User: Which surface does this minibinder cover? It has 64 residues, and its target is a putative ATP-dependent zinc protease from Arcobacter, or possibly one domain of it.

Target: MKIIFCLFLVFNLYAKDIIGSIDKLDFPAFNLENVESRIDTGATNSSLHCTNIEKIDDKFVKCNILGKESFTNKISKIKEVKSSNGISQKRYFIKTQIIILGKTYVSELSLNDRRNMTYAFLLGRDILSQDFIVDVSKKDLSFNLKESIKN

Starting design: MNKKEEAFAVYADFVLQEEPEDALRALEYFLKERLGVSDEKAKKIARWIIENGKPEEALKLLAQ

Computed backbone of the complex, before any changes:
Amino acid sequence: MKIIFCLFLVFNLYAKDIIGSIDKLDFPAFNLENVESRIDTGATNSSLHCTNIEKIDDKFVKCNILGKESFTNKISKIKEVKSSNGISQKRYFIKTQIIILGKTYVSELSLNDRRNMTYAFLLGRDILSQDFIVDVSKKDLSFNLKESIKN
Amino acid sequence: MNKKEEAFAVYADFVLQEEPEDALRALEYFLKERLGVSDEKAKKIARWIIENGKPEEALKLLAQ
């Protein structure tokens, strides 16, 4: 039985975490908890709901995160994105912390107006490819872990 | 610390990894927009944080 114990320890050191199809995630630098999130294997980039997106200057962008308080953050990059009608729009990215399954990730997030969408945050392959396996039969794994630790 | 001050400490720890000029501006925006600090006090606190690297201790300056 010692071999099984050693394999378990090695497995835990190198294994990817399991995340479900949806979750409630925390953004501690924004003081936002339990943000309704879709785990989106079809998305290259992660995306956070923001309204009134305004470039302040070459280095900073302002918006209302989740349509709430205004935050001015450093731009990490800008992408030109062409819509299906051929109109180009700029998409701003910022970096911030996200808590997923008890671990803190610093991630680059696109800012998009998602006011009519169910999920305020899409967790894309830019984060998922690092340390996650998606089990579509599960949900709220990060939220449930957080709640179980409070006890 | 209250929830907003905890958020500031988390934000500042990341932002201090940026170039000092960018970090200074980022800290000032957070202090003014999310903590309600006056423009002059935000500049003082942000410069102190850049010089000392201790954002949690800098929050004590808000009480003065």
């Amino acid at each position: 039985m010692k071999i099984i114990f050693c394999l378990f320890l090695v497995f835990n050191l190198y294994a990817k975490d399991i995340i479900g199809s949806i979750d409630k995630l925390d953004f501690p630098a924004f003081n936002l908890e339990n943000v309704e999130s879709r785990i989106d294997t079809g998305a290259t980039n992660s995306s956070l709901h923001c309204t009134n997106i305004e470039k302040i200057d070459d280095k900073f962008v302002k918006c209302n995160i989740l349509g709430k308080e205004s935050f001015t953050n450093k731009i990490s990059k800008i992408k030109e994105v062409k819509s299906s009608n051929g109109i180009s729009q700029k998409r701003y990215f910022i970096k911030t912390q996200i808590i997923i399954l008890g671990k803190t990730y610093v991630s680059e997030l696109s800012l998009n107006d998602r006011r009519n969408m169910t999920y305020a945050f899409l967790l894309g392959r830019d984060i998922l490819s690092q340390d996650f396996i998606v089990d579509v039969s599960k949900k709220d794994l990060s939220f449930n872990l957080k709640e179980s630790i409070k006890n | 610390m209250n929830k907003k001050e905890e958020a500031f400490a988390v934000y500042a720890d990341f932002v201090l990894q940026e170039e000092p000029e960018d970090a200074l501006r980022a800290l000032e925006y957070f202090l003014k927009e999310r903590l309600g600090v006056s423009d002059e006090k935000a500049k003082k606190i942000a410069r102190w944080i850049i010089e000392n690297g201790k954002p949690e201790e800098a929050l004590k300056l808000l009480a003065q």

Advisor: It covers a patch of strands and neighbouring loops. Binder helix 1 lies against target Pro28, Ala29, Lys95, Gln97 and Val106, while helix 2 meets target Phe60, Phe71, Thr72 and charged residues including Lys59 and Lys74. All structures and outcomes here are computed rather than measured.

User: What is the net effect on binding of the first trial, Phe30Gln/Glu33Gln in the binder?

Advisor: A predicted net loss. In helix 2, Phe30 only grazes target Ala29, whereas Gln30 hydrogen-bonds to the backbone of target Thr72. Gln33 keeps the glutamate's bonds to that threonine, but binder Tyr11 leaves Ala29. Losing either the ring or the charge may be responsible.

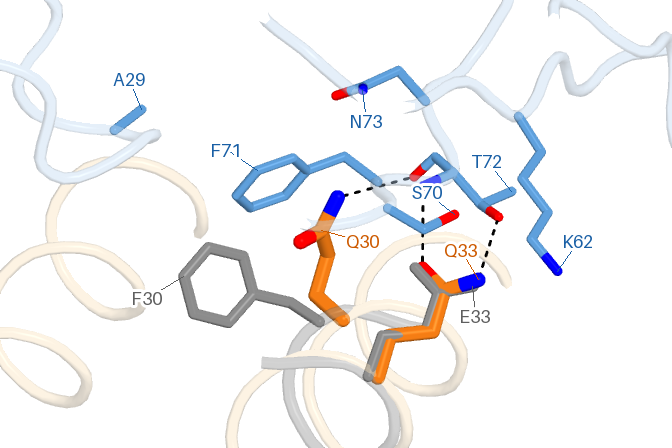
Phe30Gln/Glu33Gln near target Ala29 and Thr72, with old side chains gray, new ones orange and target residues blue. Throughout, dashed lines are the polar contacts of just the one model drawn; the description keeps to bonds found in a majority of the models.

User: Does Ala26Val/Arg34Gln compromise recognition of the target?

Advisor: Yes, predicted recognition suffers badly. Both helix 2 positions keep their target partners, Phe60 for Val26 and Phe71 for Gln34, which adds a hydrogen bond to the Ser70 backbone. Crowding by valine or loss of arginine's charge could matter, but the contacts offer no clear explanation.

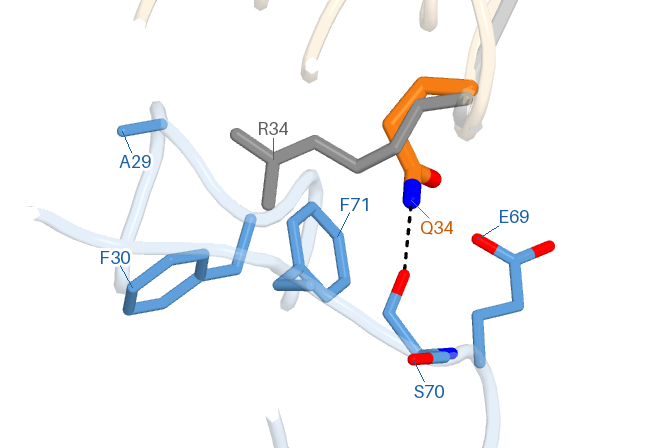
Arg34Gln beside target Glu69, Ser70 and Phe71.

User: Would Phe14Leu disrupt binding?

Advisor: No, it enhances predicted binding and is carried forward. In helix 1, phenylalanine rests on target Lys95 and Val106. Leucine keeps both and adds Thr96 and Gln97, although binder Lys3 and Asp22 each lose a salt bridge. The smaller aliphatic group probably fits these strands better than a flat ring.

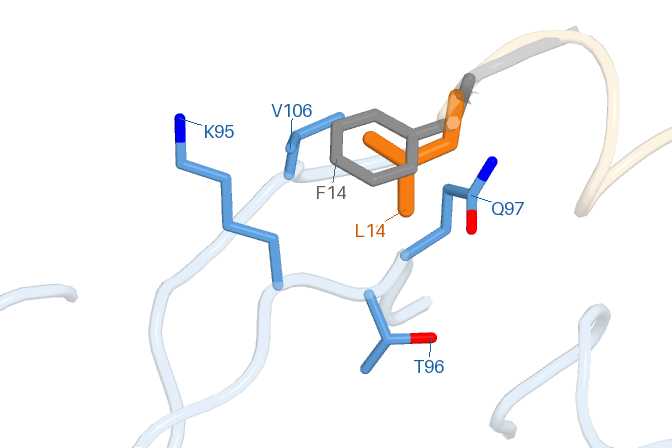
Phe14Leu among target Lys95, Thr96, Gln97 and Val106.

User: Is binding enhanced by Lys3Ala/Leu14Ile?

Advisor: No, it is predicted to diminish. Lys3, early in helix 1, makes only glancing contact, as does alanine. Ile14 keeps target Thr96 and Gln97 but loses Lys95 and Val106, and the backbone of binder Val10 no longer bonds to Gln97. Isoleucine's earlier branching may fit poorly, though this trial doesn't isolate it.

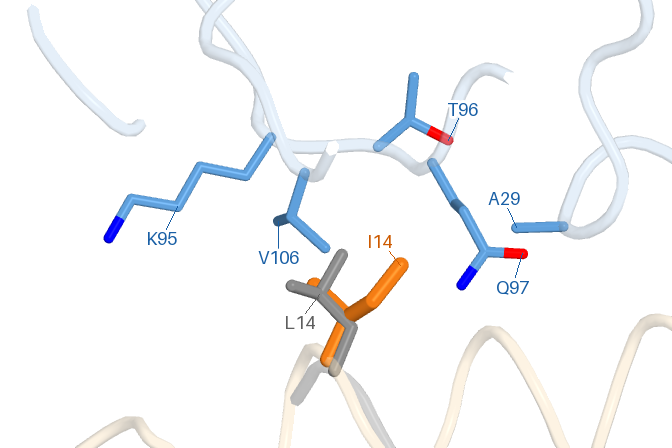
Leu14Ile with target Lys95, Thr96, Gln97 and Val106.

User: What is the net effect of adding Glu18Met to the best design so far?

Advisor: Essentially none is predicted. This loop residue still lies against target Lys74 but gives up their salt bridge, while binder Lys3 regains one with target Glu33. The loop's charge pair seems dispensable, or its loss is offset.

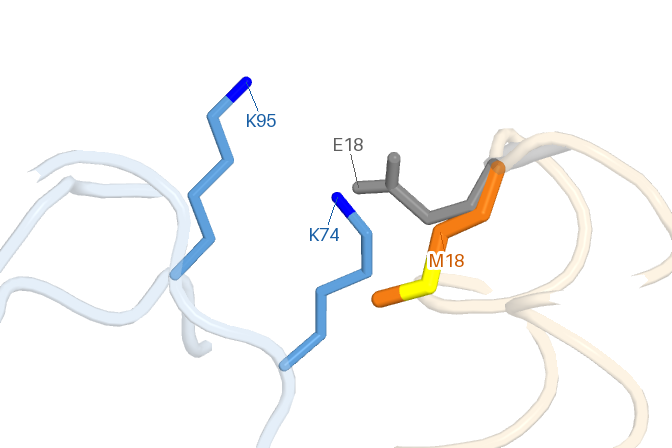
Glu18Met near target Lys74 and Lys95.

User: Does Tyr11Glu compromise recognition?

Advisor: Yes, severely, according to the prediction. Glutamate still touches target Ala29 from helix 1, but nearby binder Val10 loses its bond to target Gln97, and Leu14 parts from target Lys95. A charge replacing the broad aromatic ring may unsettle this helix's packing.

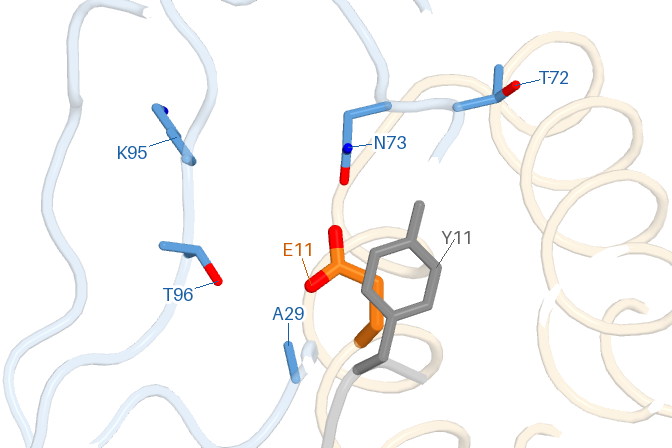
Tyr11Glu with target Ala29, Asn73 and Lys95.

User: Would Phe30Tyr in the binder disrupt binding?

Advisor: No, modelled binding looks undisturbed. Tyrosine turns a faint contact with target Ala29 into a hydrogen bond to its backbone, while binder Ala7 loses its packing there. The changes may cancel, and phenylalanine stays.

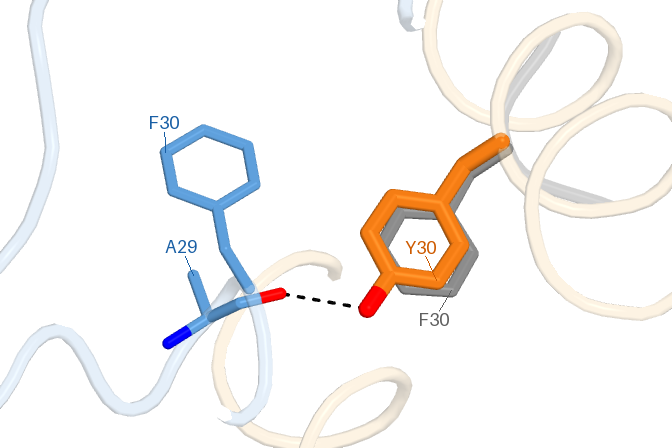
Binder Phe30Tyr beside the target's Ala29 and Phe30.

User: Does Lys3Gln/Ala26Asp enhance binding?

Advisor: No, predicted binding falls sharply, and the variant cannot be placed reliably. Beforehand, Lys3 is peripheral, whereas Ala26 sits against target Phe60. Pressing a carboxylate against that ring, away from water, is a plausible cause, although both mutations change together.

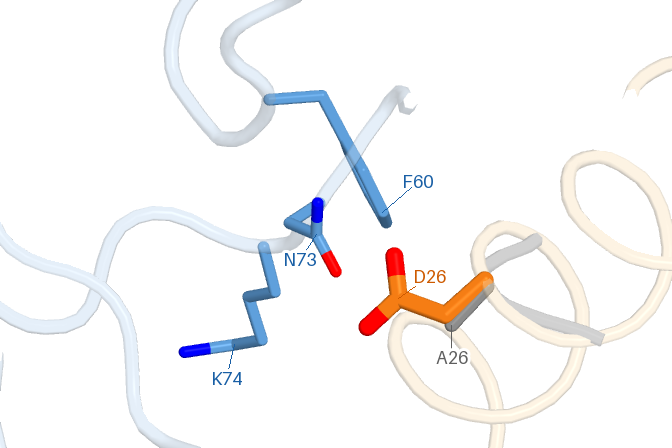
Ala26Asp laid onto the earlier design's pose, near target Phe60, Asn73 and Lys74.

User: What net effect does Tyr29Trp have?

Advisor: A large predicted loss. Tyr29 in helix 2 lies across target Phe60 and Thr72, but tryptophan instead meets target Arg115 and Asn116, outside the original patch. This suggests that the larger ring doesn't fit where tyrosine sits.

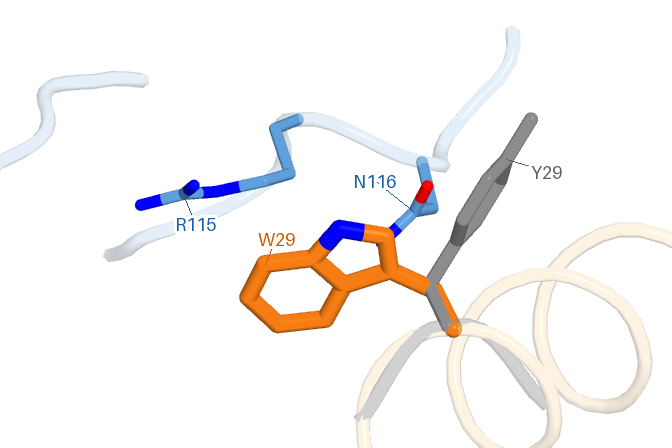
Tyr29Trp near target Arg115 and Asn116, with the old binder laid onto the new pose.

User: Is recognition compromised by Ala9Val/Val15Arg?

Advisor: No, predicted recognition improves, and both mutations join Leu14 in the best design so far. Neither original helix 1 residue has a steady target contact, nor does Val9, but the long Arg15 donates a hydrogen bond to the backbone of target Lys95. Binder Tyr11 gains a bond to target Asn73, and the salt bridge with target Lys74 passes from binder Glu18 to Asp22. Arginine supplies the visible contact, but valine could contribute indirectly.

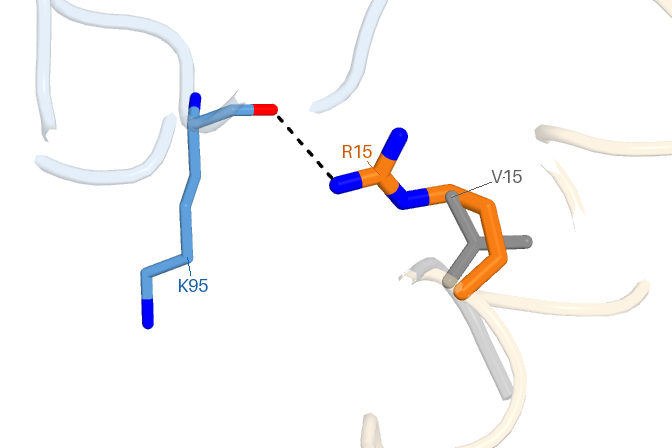
Val15Arg beside target Lys95.

User: Would Asp22Gln disrupt binding?

Advisor: Yes, major disruption is predicted, with no dependable bound arrangement. Asp22 in helix 2 forms salt bridges with target Lys59 and Lys74. Glutamine is longer and neutral, so it presumably cannot anchor the helix between these positive charges.

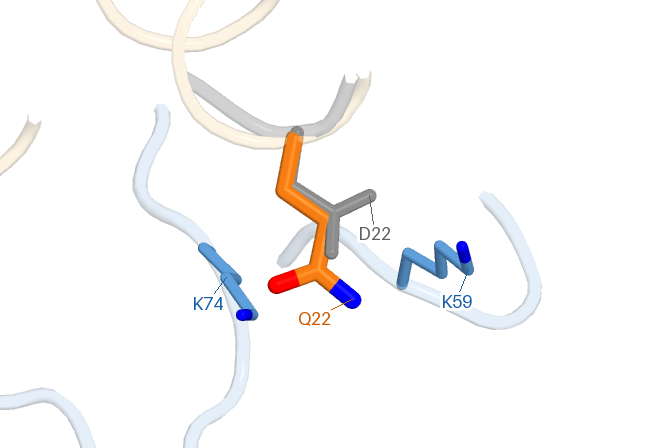
Asp22Gln laid onto the earlier design's pose, with target Lys59 and Lys74.

User: Is binding enhanced by Glu33Arg in the binder?

Advisor: No, it is expected to be much weaker, and the binder's placement becomes uncertain. Glutamate hydrogen-bonds to both the backbone and side chain of target Thr72. Arginine is bulkier, positive and a donor, probably a poor substitute for an acceptor here.

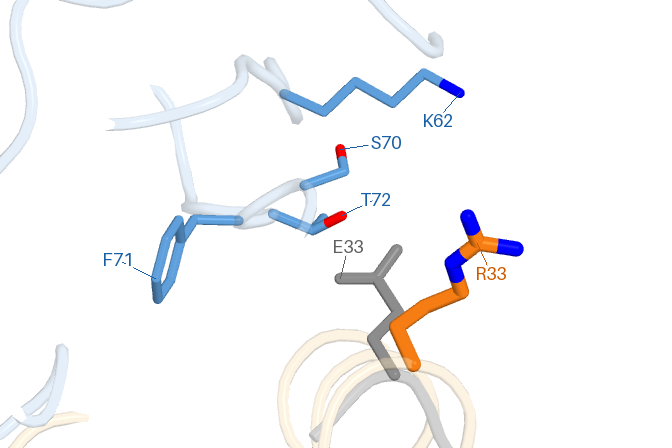
Glu33Arg with target Lys62, Phe71 and Thr72.

User: What is the net result of Leu14Ser?

Advisor: A steep loss in computed binding. Serine hydrogen-bonds to target Gln97 but gives up leucine's packing across Lys95, Thr96, Gln97 and Val106. Binder Tyr11 and Arg15 also lose their hydrogen bonds. A small polar group apparently cannot replace that hydrophobic coverage.

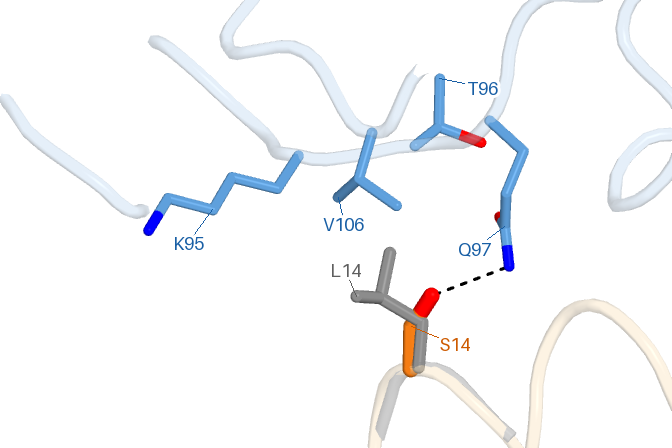
Leu14Ser among target Lys95, Thr96, Gln97 and Val106.

User: Does Glu33Lys/Arg34Ala compromise recognition?

Advisor: Yes, predicted recognition is far poorer. Binder Glu33 bonds to target Thr72, while Arg34 rests against target Phe71 and forms a salt bridge with Glu69. Neither replacement holds a steady contact, so this end of helix 2 seems to lose its grip. The cost of each mutation can't be separated.

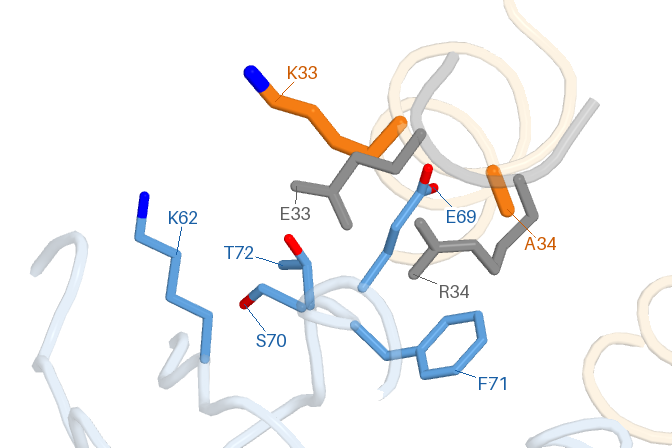
Glu33Lys/Arg34Ala near target Glu69, Phe71 and Thr72.

User: Would Glu18Thr disrupt binding?

Advisor: Yes, modelled binding drops greatly. In the best design so far, Glu18 merely brushes target Lys74. Threonine has no steady partner, the binder shifts, and its Tyr11 loses the bond to target Asn73. So faint an original contact doesn't explain the drop, but threonine's branching might reshape the loop.

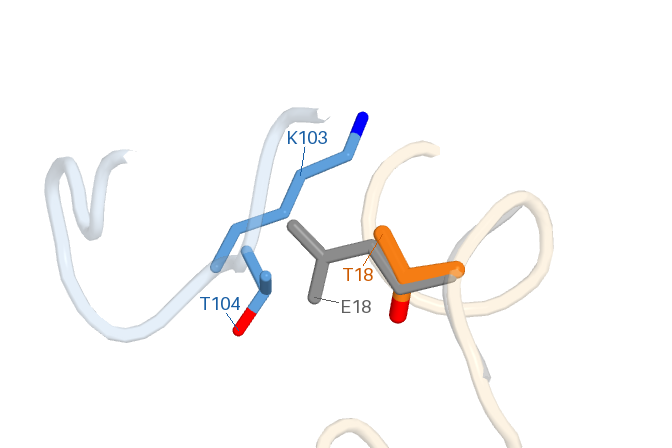
Glu18Thr near target Lys103 and Thr104, with the old binder laid onto the new pose.

User: Is binding enhanced by Glu18Asp/Arg34Asn?

Advisor: No, it is predicted to be essentially unaltered, and the pair isn't kept. Asp18 skims target Lys74 as glutamate does. Asn34 stays against target Phe71 and trades the Glu69 salt bridge for hydrogen bonds to Glu69 and the Ser70 backbone, while binder Lys4 pairs with Glu69. These gains may offset hydrogen bonds lost by binder Tyr11, Arg15 and Glu33.

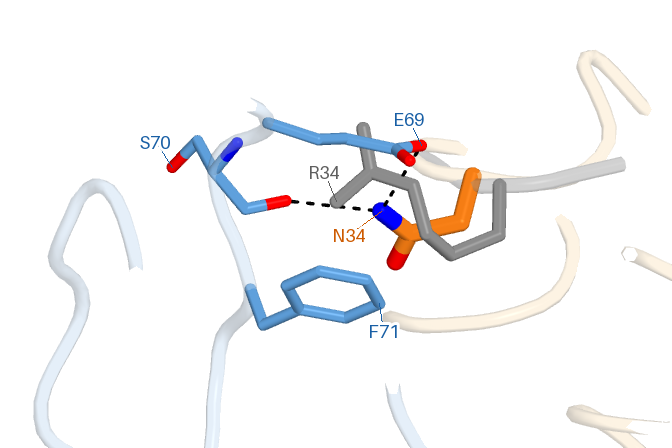
Arg34Asn beside target Glu69, Ser70 and Phe71.

User: What is the net effect of Tyr29Ser/Arg34Tyr?

Advisor: A heavy predicted loss, leaving no trustworthy model of the complex. Serine is probably too small to cover target Phe60 and Thr72 as Tyr29 does, and Tyr34 cannot form arginine's salt bridge with target Glu69. Either or both could be responsible.

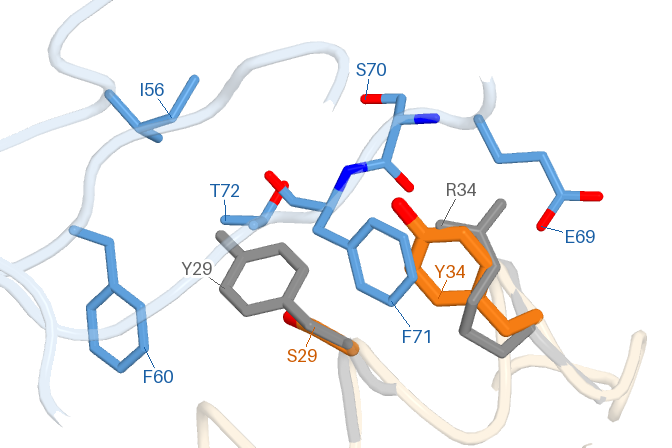
Tyr29Ser/Arg34Tyr laid onto the earlier design's pose, with target Phe60, Glu69, Phe71 and Thr72.

User: Which design is best overall?

Advisor: The one carrying Ala9Val/Phe14Leu/Val15Arg. It is predicted to bind better than the start, and its interface is modelled with confidence.

Final design: MNKKEEAFVVYADLRLQEEPEDALRALEYFLKERLGVSDEKAKKIARWIIENGKPEEALKLLAQ

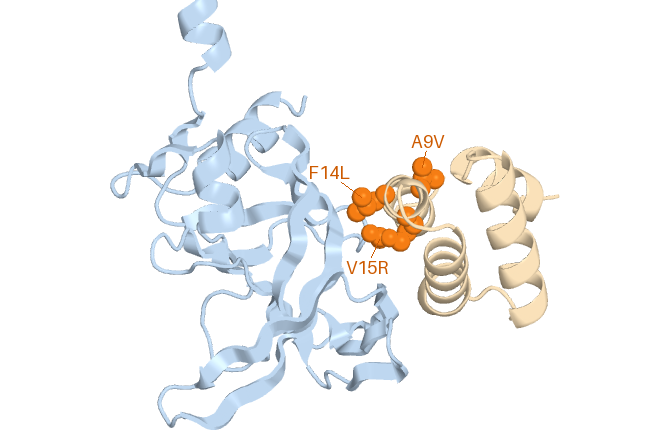
The final complex, with the target pale blue, the binder pale orange and the Ala9Val/Phe14Leu/Val15Arg side chains as orange spheres.

User: What does this target want from a binder?

Advisor: On binder helix 1, the predictions favor leucine at 14 against target Lys95 to Gln97 and Val106, ahead of phenylalanine and far ahead of serine. They prefer tyrosine to glutamate at 11, and favor Val9 and Arg15 as a pair, with the arginine reaching the target backbone.

On helix 2, they favor aspartate at 22 for target Lys59 and Lys74, a small alanine at 26 and a tyrosine at 29 for target Phe60, and glutamate at 33 for target Thr72. Position 34 suits a polar side chain that engages both target Glu69 and Phe71, as arginine does, or asparagine alongside Asp18.

The predictions argue against glutamine at 22, tryptophan at 29, a positive charge at 33 and threonine at loop position 18, although methionine is tolerated there. Larger residues at 26 and isoleucine at 14 also look risky, on the evidence of paired mutations only. An added hydrogen bond is no assurance of better predicted binding, particularly when it costs hydrophobic packing.